Fitting a minibinder to a Halomicrobium O-methyltransferase

A phenylalanine in a loop stands out among the many aspartates and glutamates at one site on our target, an O-methyltransferase from Halomicrobium. A 77-residue minibinder meets this site mainly through its second and fourth helices. All structures and outcomes here are computed rather than measured, and may be mistaken.

Target sequence: MVPDDYDVLNSVLDDGVAQFVRAMTPETDAVFNEMATRNVSDEFPIVGPEVGGTLRIIARMTGADRAFEFGSGKGYSAYWIVPALPSDGEIVLTDFDEANLEEARSFFERGGYADLARFEVGDALETYRQYDGQFDLVLIDNLEQEYLETFELVADDVPSGGVICADNVMAGPAVQEDLALAAVQGDPDWDAMDETTAGVVRYLQHVRDEPDFETSLLPVGEGLVVSVKK

Starting binder: MSFLERIADEFDLDPRDPDSVRIIIQEILKYLKDNKDYDSMKEATDEARELYEDKRARWQLSMLKRKIMRMKAKAER

This is the structural model for those sequences.
């Protein structure tokens, strides 16, 4: 059973709506529940169940075989995704911190998913350049000032019907929310924006106008923008 | 006077108001724009987390700490 504090994570939804969404989220397995309990004790930020459940549904809808994540942390988002992959599928997890990925590896081993996962310590952009072929599902969760560069790096490797997701695009402690909203409405104040907010705004403006992708913003967690390759 | 003490004085911060945490976060990121002292701001973030009892404010500071560690790692490459 997930700890009670797991559902106090940040969300753009009002509490009542967020509770309803979380009540519909798929049950988690015993491995995830144990890691969620440890995460509450460590106060490590993780994706909430409404975002995690959404990512799994996206993976199932796209029929994803091969996924790549920029900024995996301790692997919570990837662990939500991996049950939706086929037994011969692949998910690549990246993080600067080796200790985070060793914890993620332990998760995946205990859950029986280790054969699907690759754990890559280092700069995710540099790691991605060492990989060949297509990725059906890409999750962008690195530094927000890198989001647009990341999208441009991966966009040609995503096949028709594949998906690029970016997390934390509406809200969060580092996002100047009023400036971001004004900017996407056509009134950017670039001089007032910090690097995080400017990175989010550049990303959102780009994907909204990108002719090869169709994009929608989902109000789950701190905002998940989903772009499907036409 | 420590970085956090200066911010608390300048903005008359009340950590019983969890929304005040946004001021600290914005001032830390503003400082980091001009100064690459990531270790000091990581410590300031840890100190700030001890001022707040509200779990959402504490979680936001944990997210900031992770962001600072990523910024540091990127700068060292």
């Amino acid at each position: 059973m997930v700890p009670d504090d797991y559902d106090v994570l940040n969300s753009v939804l009002d509490d009542g709506v967020a509770q309803f969404v979380r009540a519909m989220t798929p049950e988690t397995d015993a491995v995830f529940n144990e890691m969620a309990t440890r995460n509450v004790s460590d106060e490590f930020p993780i994706v909430g169940p409404e975002v995690g459940g959404t990512l799994r549904i996206i993976a199932r809808m796209t029929g994803a075989d091969r996924a790549f994540e920029f900024g995996s942390g301790k692997g919570y988002s990837a662990y939500w995704i991996v049950p939706a992959l086929p037994s011969d599928g692949e998910i690549v997890l990246t993080d600067f911190d080796e200790a985070n990925l060793e914890e993620a590896r332990s998760f995946f081993e205990r859950g029986g998913y280790a054969d699907l996962a690759r754990f890559e310590v280092g700069d995710a952009l540099e790691t991605y350049r060492q990989y060949d072929g297509q990725f059906d599902l890409v999750l962008i969760d690195n530094l927000e000032q890198e989001y647009l560069e990341t999208f441009e790096l991966v966009a040609d490797d995503v096949p028709s019907g594949g998906v690029i997701c970016a997390d934390n695009v509406m809200a969060g402690p580092a996002v100047q929310e009023d400036l971001a909203l004004a900017a996407v409405q056509g009134d950017p104040d670039w001089d007032a924006m910090d690097e995080t907010t400017a990175g989010v705004v550049r990303y959102l403006q780009h994907v909204r106008d990108e002719p090869d992708f169709e994009t929608s913003l989902l109000p789950v967690g701190e905002g998940l923008v989903v772009s499907v390759k036409k | 006077m420590s970085f956090l003490e200066r911010i608390a004085d300048e903005f008359d911060l009340d950590p019983r108001d969890p929304d005040s945490v946004r001021i600290i976060i914005q001032e830390i990121l503003k400082y980091l724009k001009d100064n690459k002292d990531y270790d000091s701001m990581k410590e300031a973030t840890d100190e700030a987390r001890e001022l707040y009892e509200d779990k959402r404010a504490r979680w936001q500071l944990s997210m900031l700490k992770r962001k600072i560690m990523r910024m540091k790692a990127k700068a060292e490459r």

Each round makes one or more swaps in the incumbent, the best binder so far, and is judged against it.

Arg58, on the binder's fourth helix, forms a salt bridge with target Glu43. Does R58E make this a better binder? No, a worse one is predicted. The binder docks differently, with its Glu58 against target Leu143, hydrogen-bonded to Gln145 and near the like charge of Glu195. Turning attraction to Glu43 into repulsion probably unsettles the original placement.

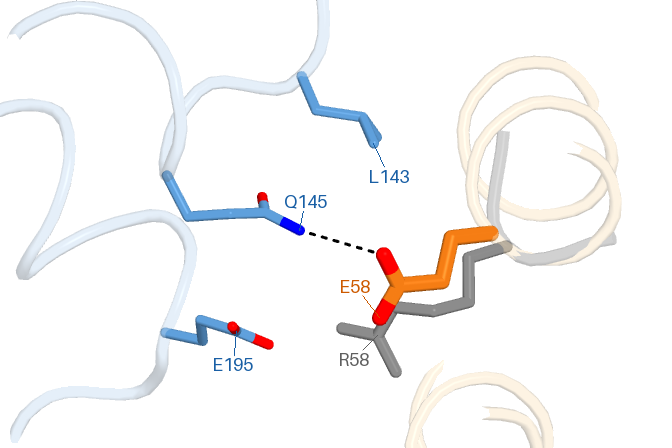
R58E, with the old binder overlaid on the new pose, shows the old side chain in gray, the new in orange, and target Leu143, Gln145 and Glu195 in blue. Dashes in these pictures mark polar contacts in a single prediction; the description keeps to bonds found in a majority of the models.

Farther along that helix, Ala73 rests on the target's loop phenylalanine, Phe96. Is binding diminished in the A73P variant? Yes, predicted binding is diminished. The proline makes no lasting contact, and binder Lys74 loses target Phe96 and Glu146. Lacking a backbone amide hydrogen, proline likely distorts the helix.

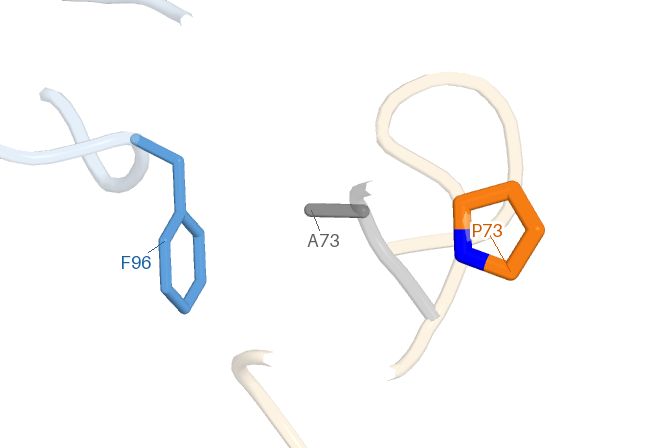
A73P is shown beside target Phe96.

Met71, also on the fourth helix, lies against target Leu143. Would the M71V variant bind more weakly than the incumbent, or more strongly? Probably neither; the predictions are roughly equal. Some contacts shift elsewhere, but valine still reaches Leu143, suggesting that a smaller hydrophobic group suffices.

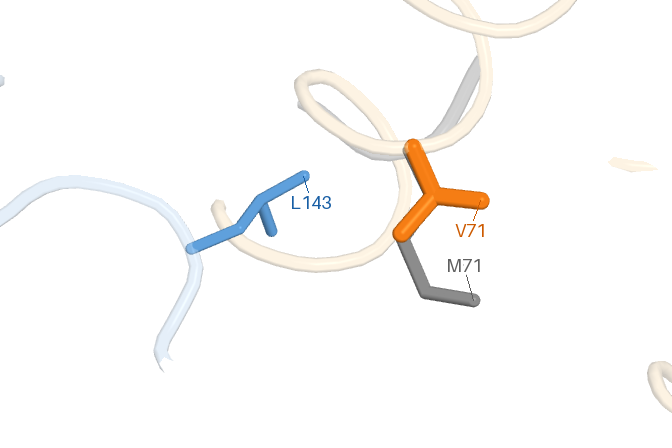
M71V is shown beside target Leu143.

Midway along the same helix, Met63 touches target Pro45. Will the target be bound less tightly after M63K? No, more tightly, the model says, and this becomes the incumbent. Lysine keeps the Pro45 contact while adding a hydrogen bond to target Asn168 and a salt bridge to Glu222. Its carbon chain seems to stand in for methionine while its charged tip finds polar partners.

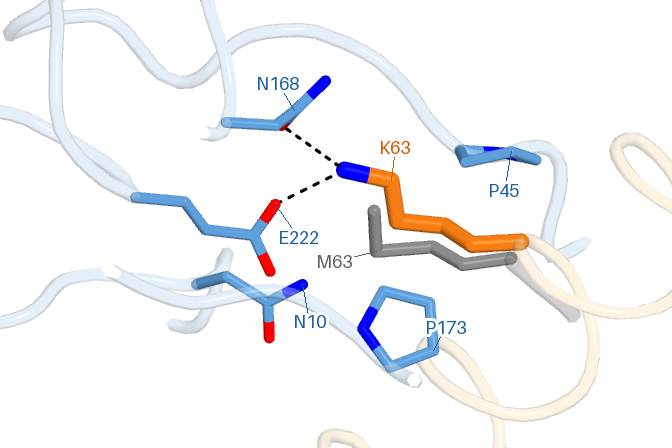
M63K is shown among target Pro45, Asn168 and Glu222.

One turn on, binder Lys67 pairs with target Glu144 and hydrogen-bonds to Gln145 and Thr196. So is K67I a good idea or a bad one? Neither, really: computed binding holds steady. Isoleucine only grazes target Leu143, Glu144, Pro173 and Ala174. The contacts do not explain why losing the polar links costs so little.

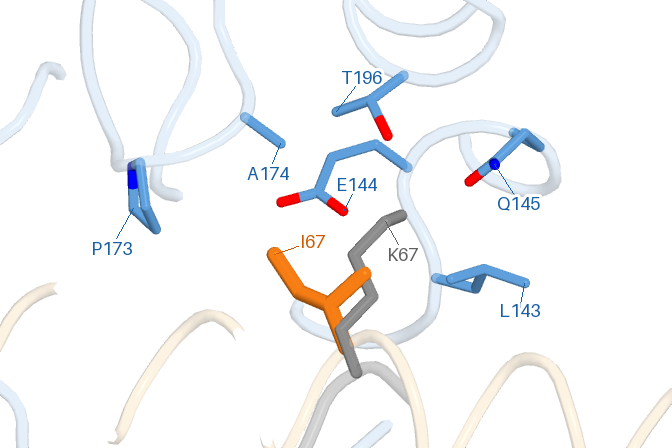
K67I is shown with target Glu144, Gln145 and Thr196.

The binder's new Lys63 engages target Pro45, Asn168 and Glu222. Does K63P make a better binder? No, a far worse one is predicted, and the model cannot place it reliably. Proline removes the charge and probably kinks the main binding helix as well.

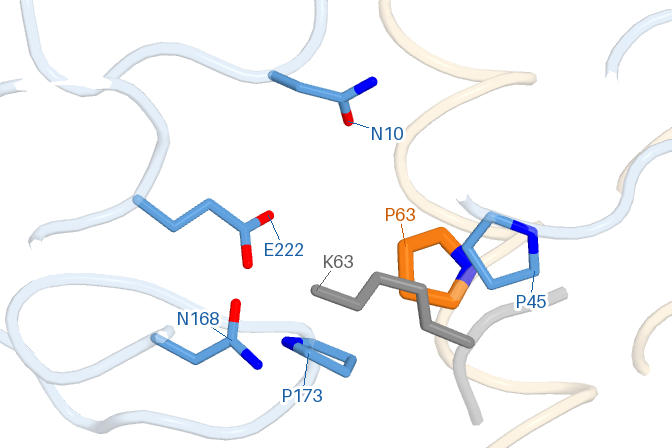
K63P is shown with target Pro45, Asn168 and Glu222.

Arg70, on the fourth helix, leans on target Phe96 and Leu143 and hydrogen-bonds to the backbone of Asp141. Is binding diminished by R70E? No, it is undiminished in the prediction, and the incumbent stays. Glutamate loses the hydrogen bond but retains both packing partners, so the stem of this side chain may matter more than its charge.

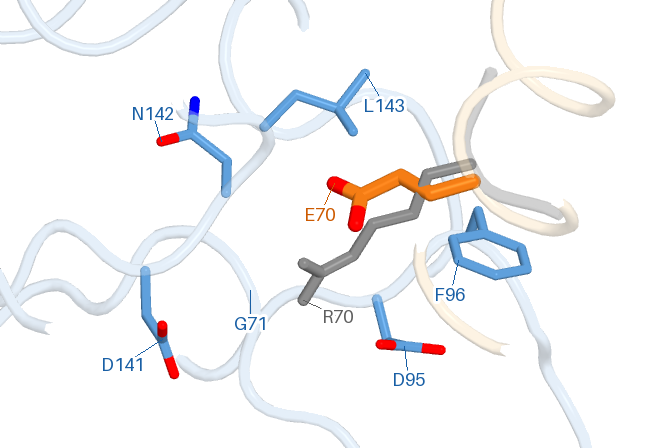
R70E is shown with target Phe96, Asp141 and Leu143.

Early in the fourth helix, Lys55 touches target Val8 in the incumbent. Would the K55Y variant bind more weakly or more strongly? Much more weakly, by the calculation. Tyrosine still meets Val8, while the distant binder residues Arg70 and Lys74 lose contacts with target Asp141 and Asp123, respectively. That hardly explains so large a fall. The missing charge may matter, since Lys55 pairs with target Asp5 in the starting design.

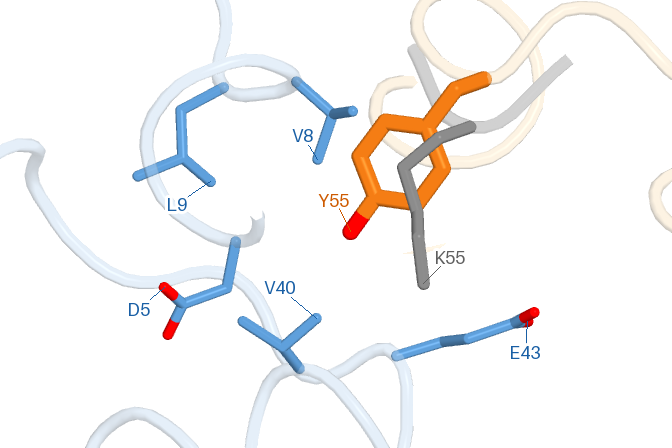
K55Y is shown with target Asp5, Val8 and Leu9.

On the binder's second helix, Ile25 sits against target Pro173. Will the target be held less tightly after I25L? No, about equally tightly, as modelled. Leucine shifts to target Ala174, and binder Leu29 and Lys33 pick up target Asp194 and Asp191, respectively. The target's loop apparently accepts either hydrophobic shape.

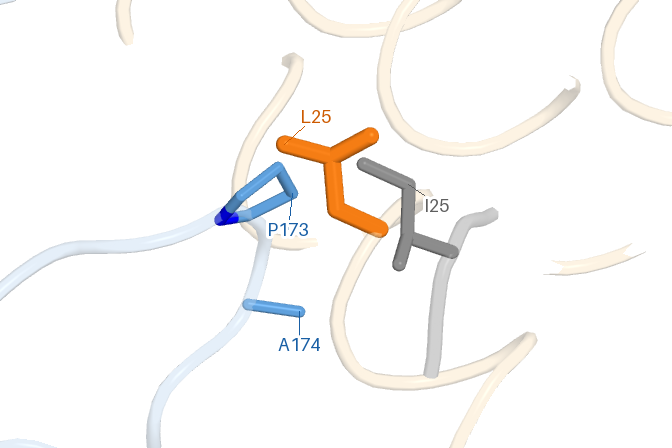
I25L is shown beside target Pro173 and Ala174.

Binder Arg58 still pairs with target Glu43. With Lys63 now in the binder, is R58E a good idea or a bad one? A bad one; predicted binding drops steeply. The pose changes again, bringing the glutamate to target Leu143 and Gln145 and close to Glu195. The gain from Lys63 does not appear to protect against this charge reversal.

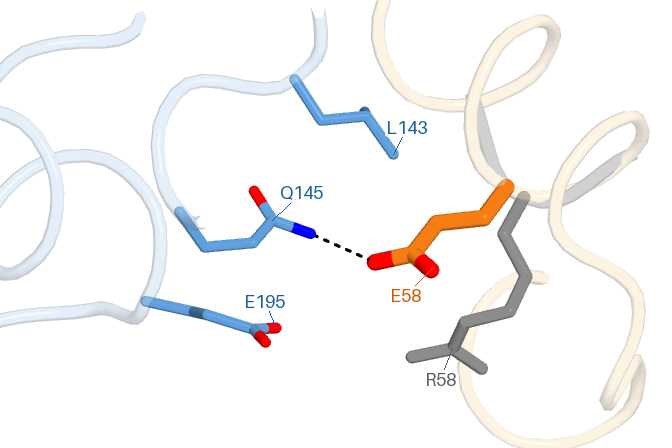
R58E is shown with target Leu143, Gln145 and Glu195, the old binder overlaid on the new pose.

Arg22, on the second helix, forms a salt bridge with target Glu177, while Arg56, on the fourth, has no consistent target partner. Do R22K and R56K together make a better binder? Yes, they are predicted to, and both join the incumbent. Lys22 keeps the bridge and hydrogen-bonds to the backbone of target Pro173 and Val175, and Lys56 settles against target Leu9. Binder Lys63 and Lys67 also gain packing. Lysine may fit more neatly while preserving the charge, but neither swap can be credited alone.

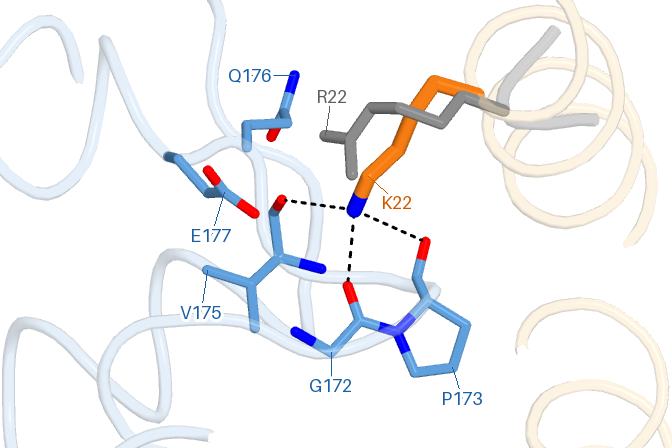
R22K is shown with target Pro173, Val175 and Glu177.

Lys33, on the second helix, has no stable hold on the target, while binder Arg70 contacts target Leu143 and the Asp141 backbone. Is binding diminished with K33L and R70E together? Yes, it is computed to be. Leucine meets target Glu195. The glutamate touches target Phe96 and Leu143 and bonds to the latter's backbone, but lies near Glu146. Repulsion there could contribute, yet R70E alone was neutral in an earlier incumbent, so the cause remains open.

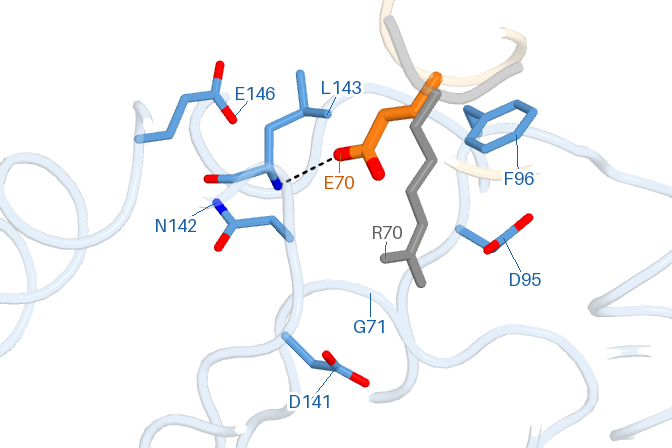
R70E is shown with target Phe96, Leu143 and Glu146.

Late in the fourth helix, Lys74 bridges to target Asp123 and Glu146 and touches Leu143. Would the K74F variant bind more weakly than the incumbent, or more strongly? More weakly, the model suggests. The ring lies against Leu143 and Glu146 but cannot form salt bridges, and binder Lys22 also loses target Glu177. This acidic patch probably prefers a positive charge.

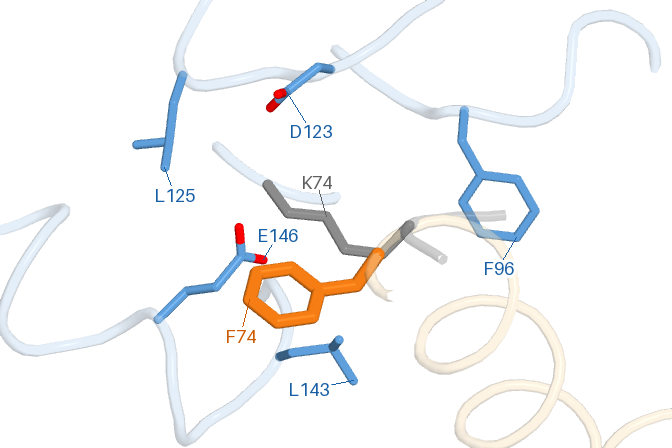
K74F is shown with target Asp123, Leu143 and Glu146.

Binder Arg70 remains in touch with target Leu143 and the Asp141 backbone. Will the target be bound less tightly after R70M? No, the expected grip is about the same. Methionine keeps Leu143 and gives up the hydrogen bond, again suggesting that packing is the main job here.

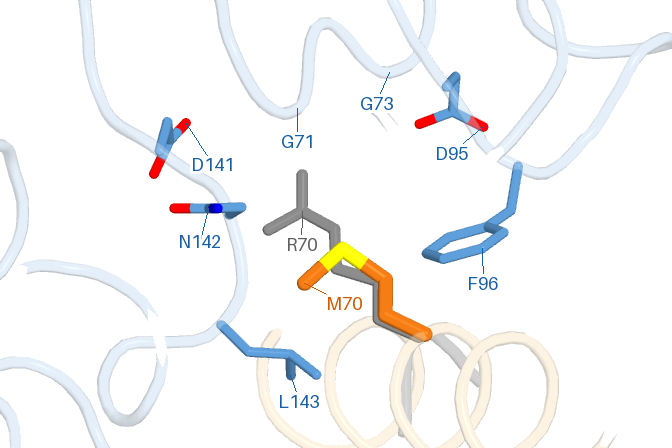
R70M is shown with target Phe96, Asp141 and Leu143.

Arg77, in the binder's tail, pairs with target Asp123 and Glu126. How about R77K, good idea or bad? Neither; modelled binding holds steady. Lysine loses both bridges and merely brushes target Phe96. Salt bridges at a presumably mobile chain end may be worth little.

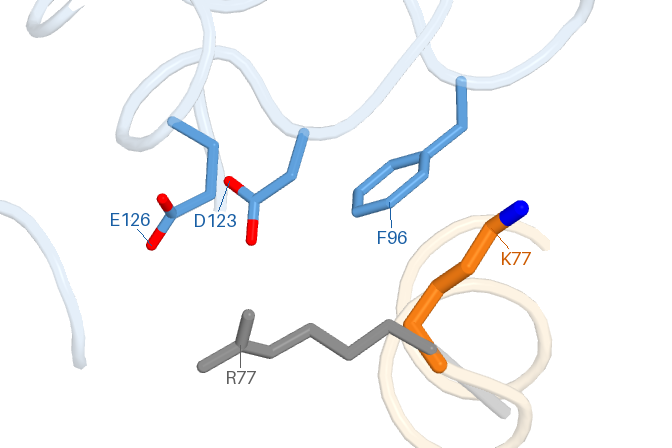
R77K is shown with target Phe96, Asp123 and Glu126.

Binder Lys55 now pairs with target Asp5, and binder Lys67 engages target Glu144, Gln145, Ala174 and Thr196. Do K55T and K67R make a better binder? No, a far worse one in the prediction, with no trustworthy placement from which to read contacts. Earlier rounds cast suspicion on losing Lys55, but the bulkier arginine could also be responsible.

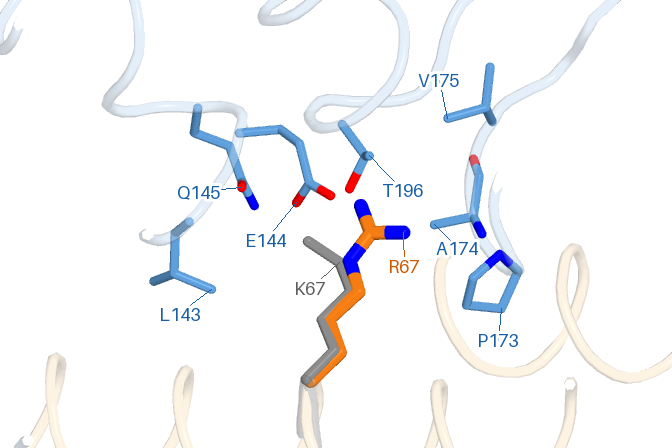
K67R is shown with target Glu144, Gln145 and Thr196, the variant overlaid on the earlier design's pose.

Gln60, on the fourth helix, only skims target Pro173 and Glu222. Is binding diminished in the Q60K variant? No, it is predicted to stay about level. Lysine rests against target Asn10 and Pro173 but forms no salt bridge, which may be why the added charge earns nothing.

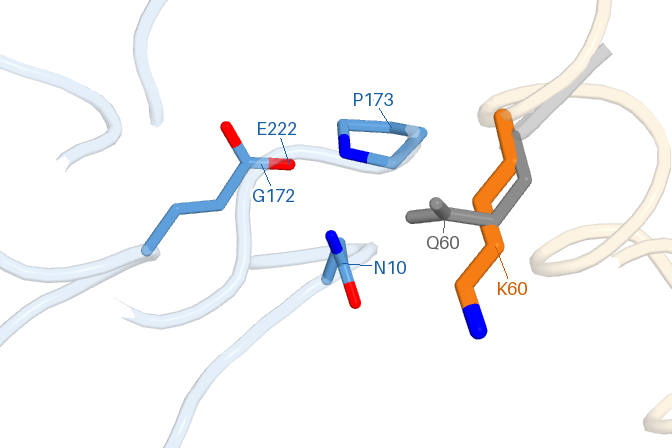
Q60K is shown with target Asn10, Pro173 and Glu222.

Binder Lys67 still holds target Glu144, Gln145, Ala174 and Thr196. Would the K67P variant bind more weakly or more strongly? Far more weakly, according to the model. Proline scarcely reaches target Leu143, and binder Arg58 and Ser62 both lose their bonds to target Glu43. Since isoleucine is tolerated here, a disrupted helix is a likelier cause than the lost charge.

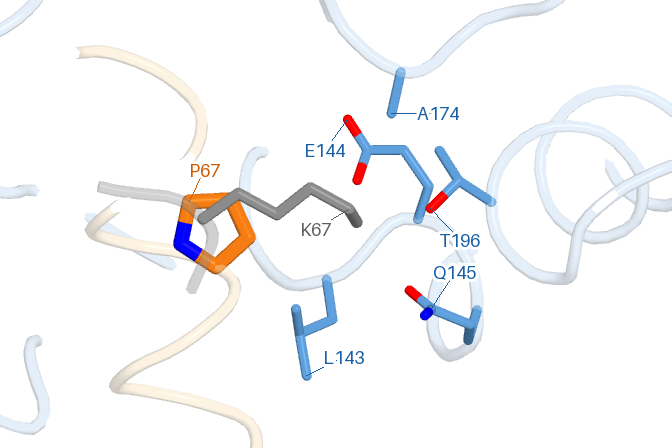
K67P is shown with target Leu143, Glu144 and Thr196.

The best design overall carries R22K, R56K and M63K. It is predicted to bind far better than the start, and its interface is modelled with confidence.

Final binder: MSFLERIADEFDLDPRDPDSVKIIIQEILKYLKDNKDYDSMKEATDEARELYEDKKARWQLSKLKRKIMRMKAKAER

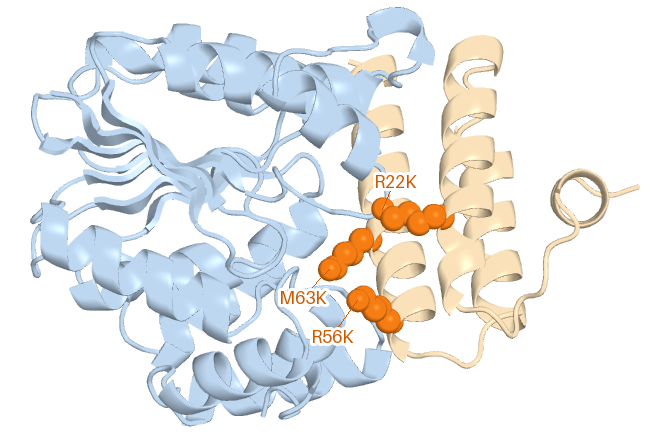
The final complex shows the target in pale blue and the binder in pale orange, with side chains that differ from the start as orange spheres.

What, then, does this target want? The predictions favor an unbroken fourth helix that presents positive side chains to particular acids: binder Lys63 to target Glu222, Arg58 to Glu43, and Lys74 to Asp123 and Glu146. They also favor keeping binder Lys55 near target Asp5, and lysines at binder positions 22 and 56, tested only as a pair, facing target Glu177 and Leu9. Binder Trp59 covers target Leu9, Phe44 and Pro45, and binder Arg66 pairs with target Asp95, though no round tests either.

There is more freedom at binder positions 25 and 71, where another hydrophobic residue serves, and at 70, where a side chain long enough to reach target Leu143 seems sufficient. Positions 60, 67 and 77 each tolerate a swap too. The predictions argue against an acid at 58, an aromatic ring in place of the lysine at 55 or 74, combining K33L with R70E, and proline at 63, 67 or 73.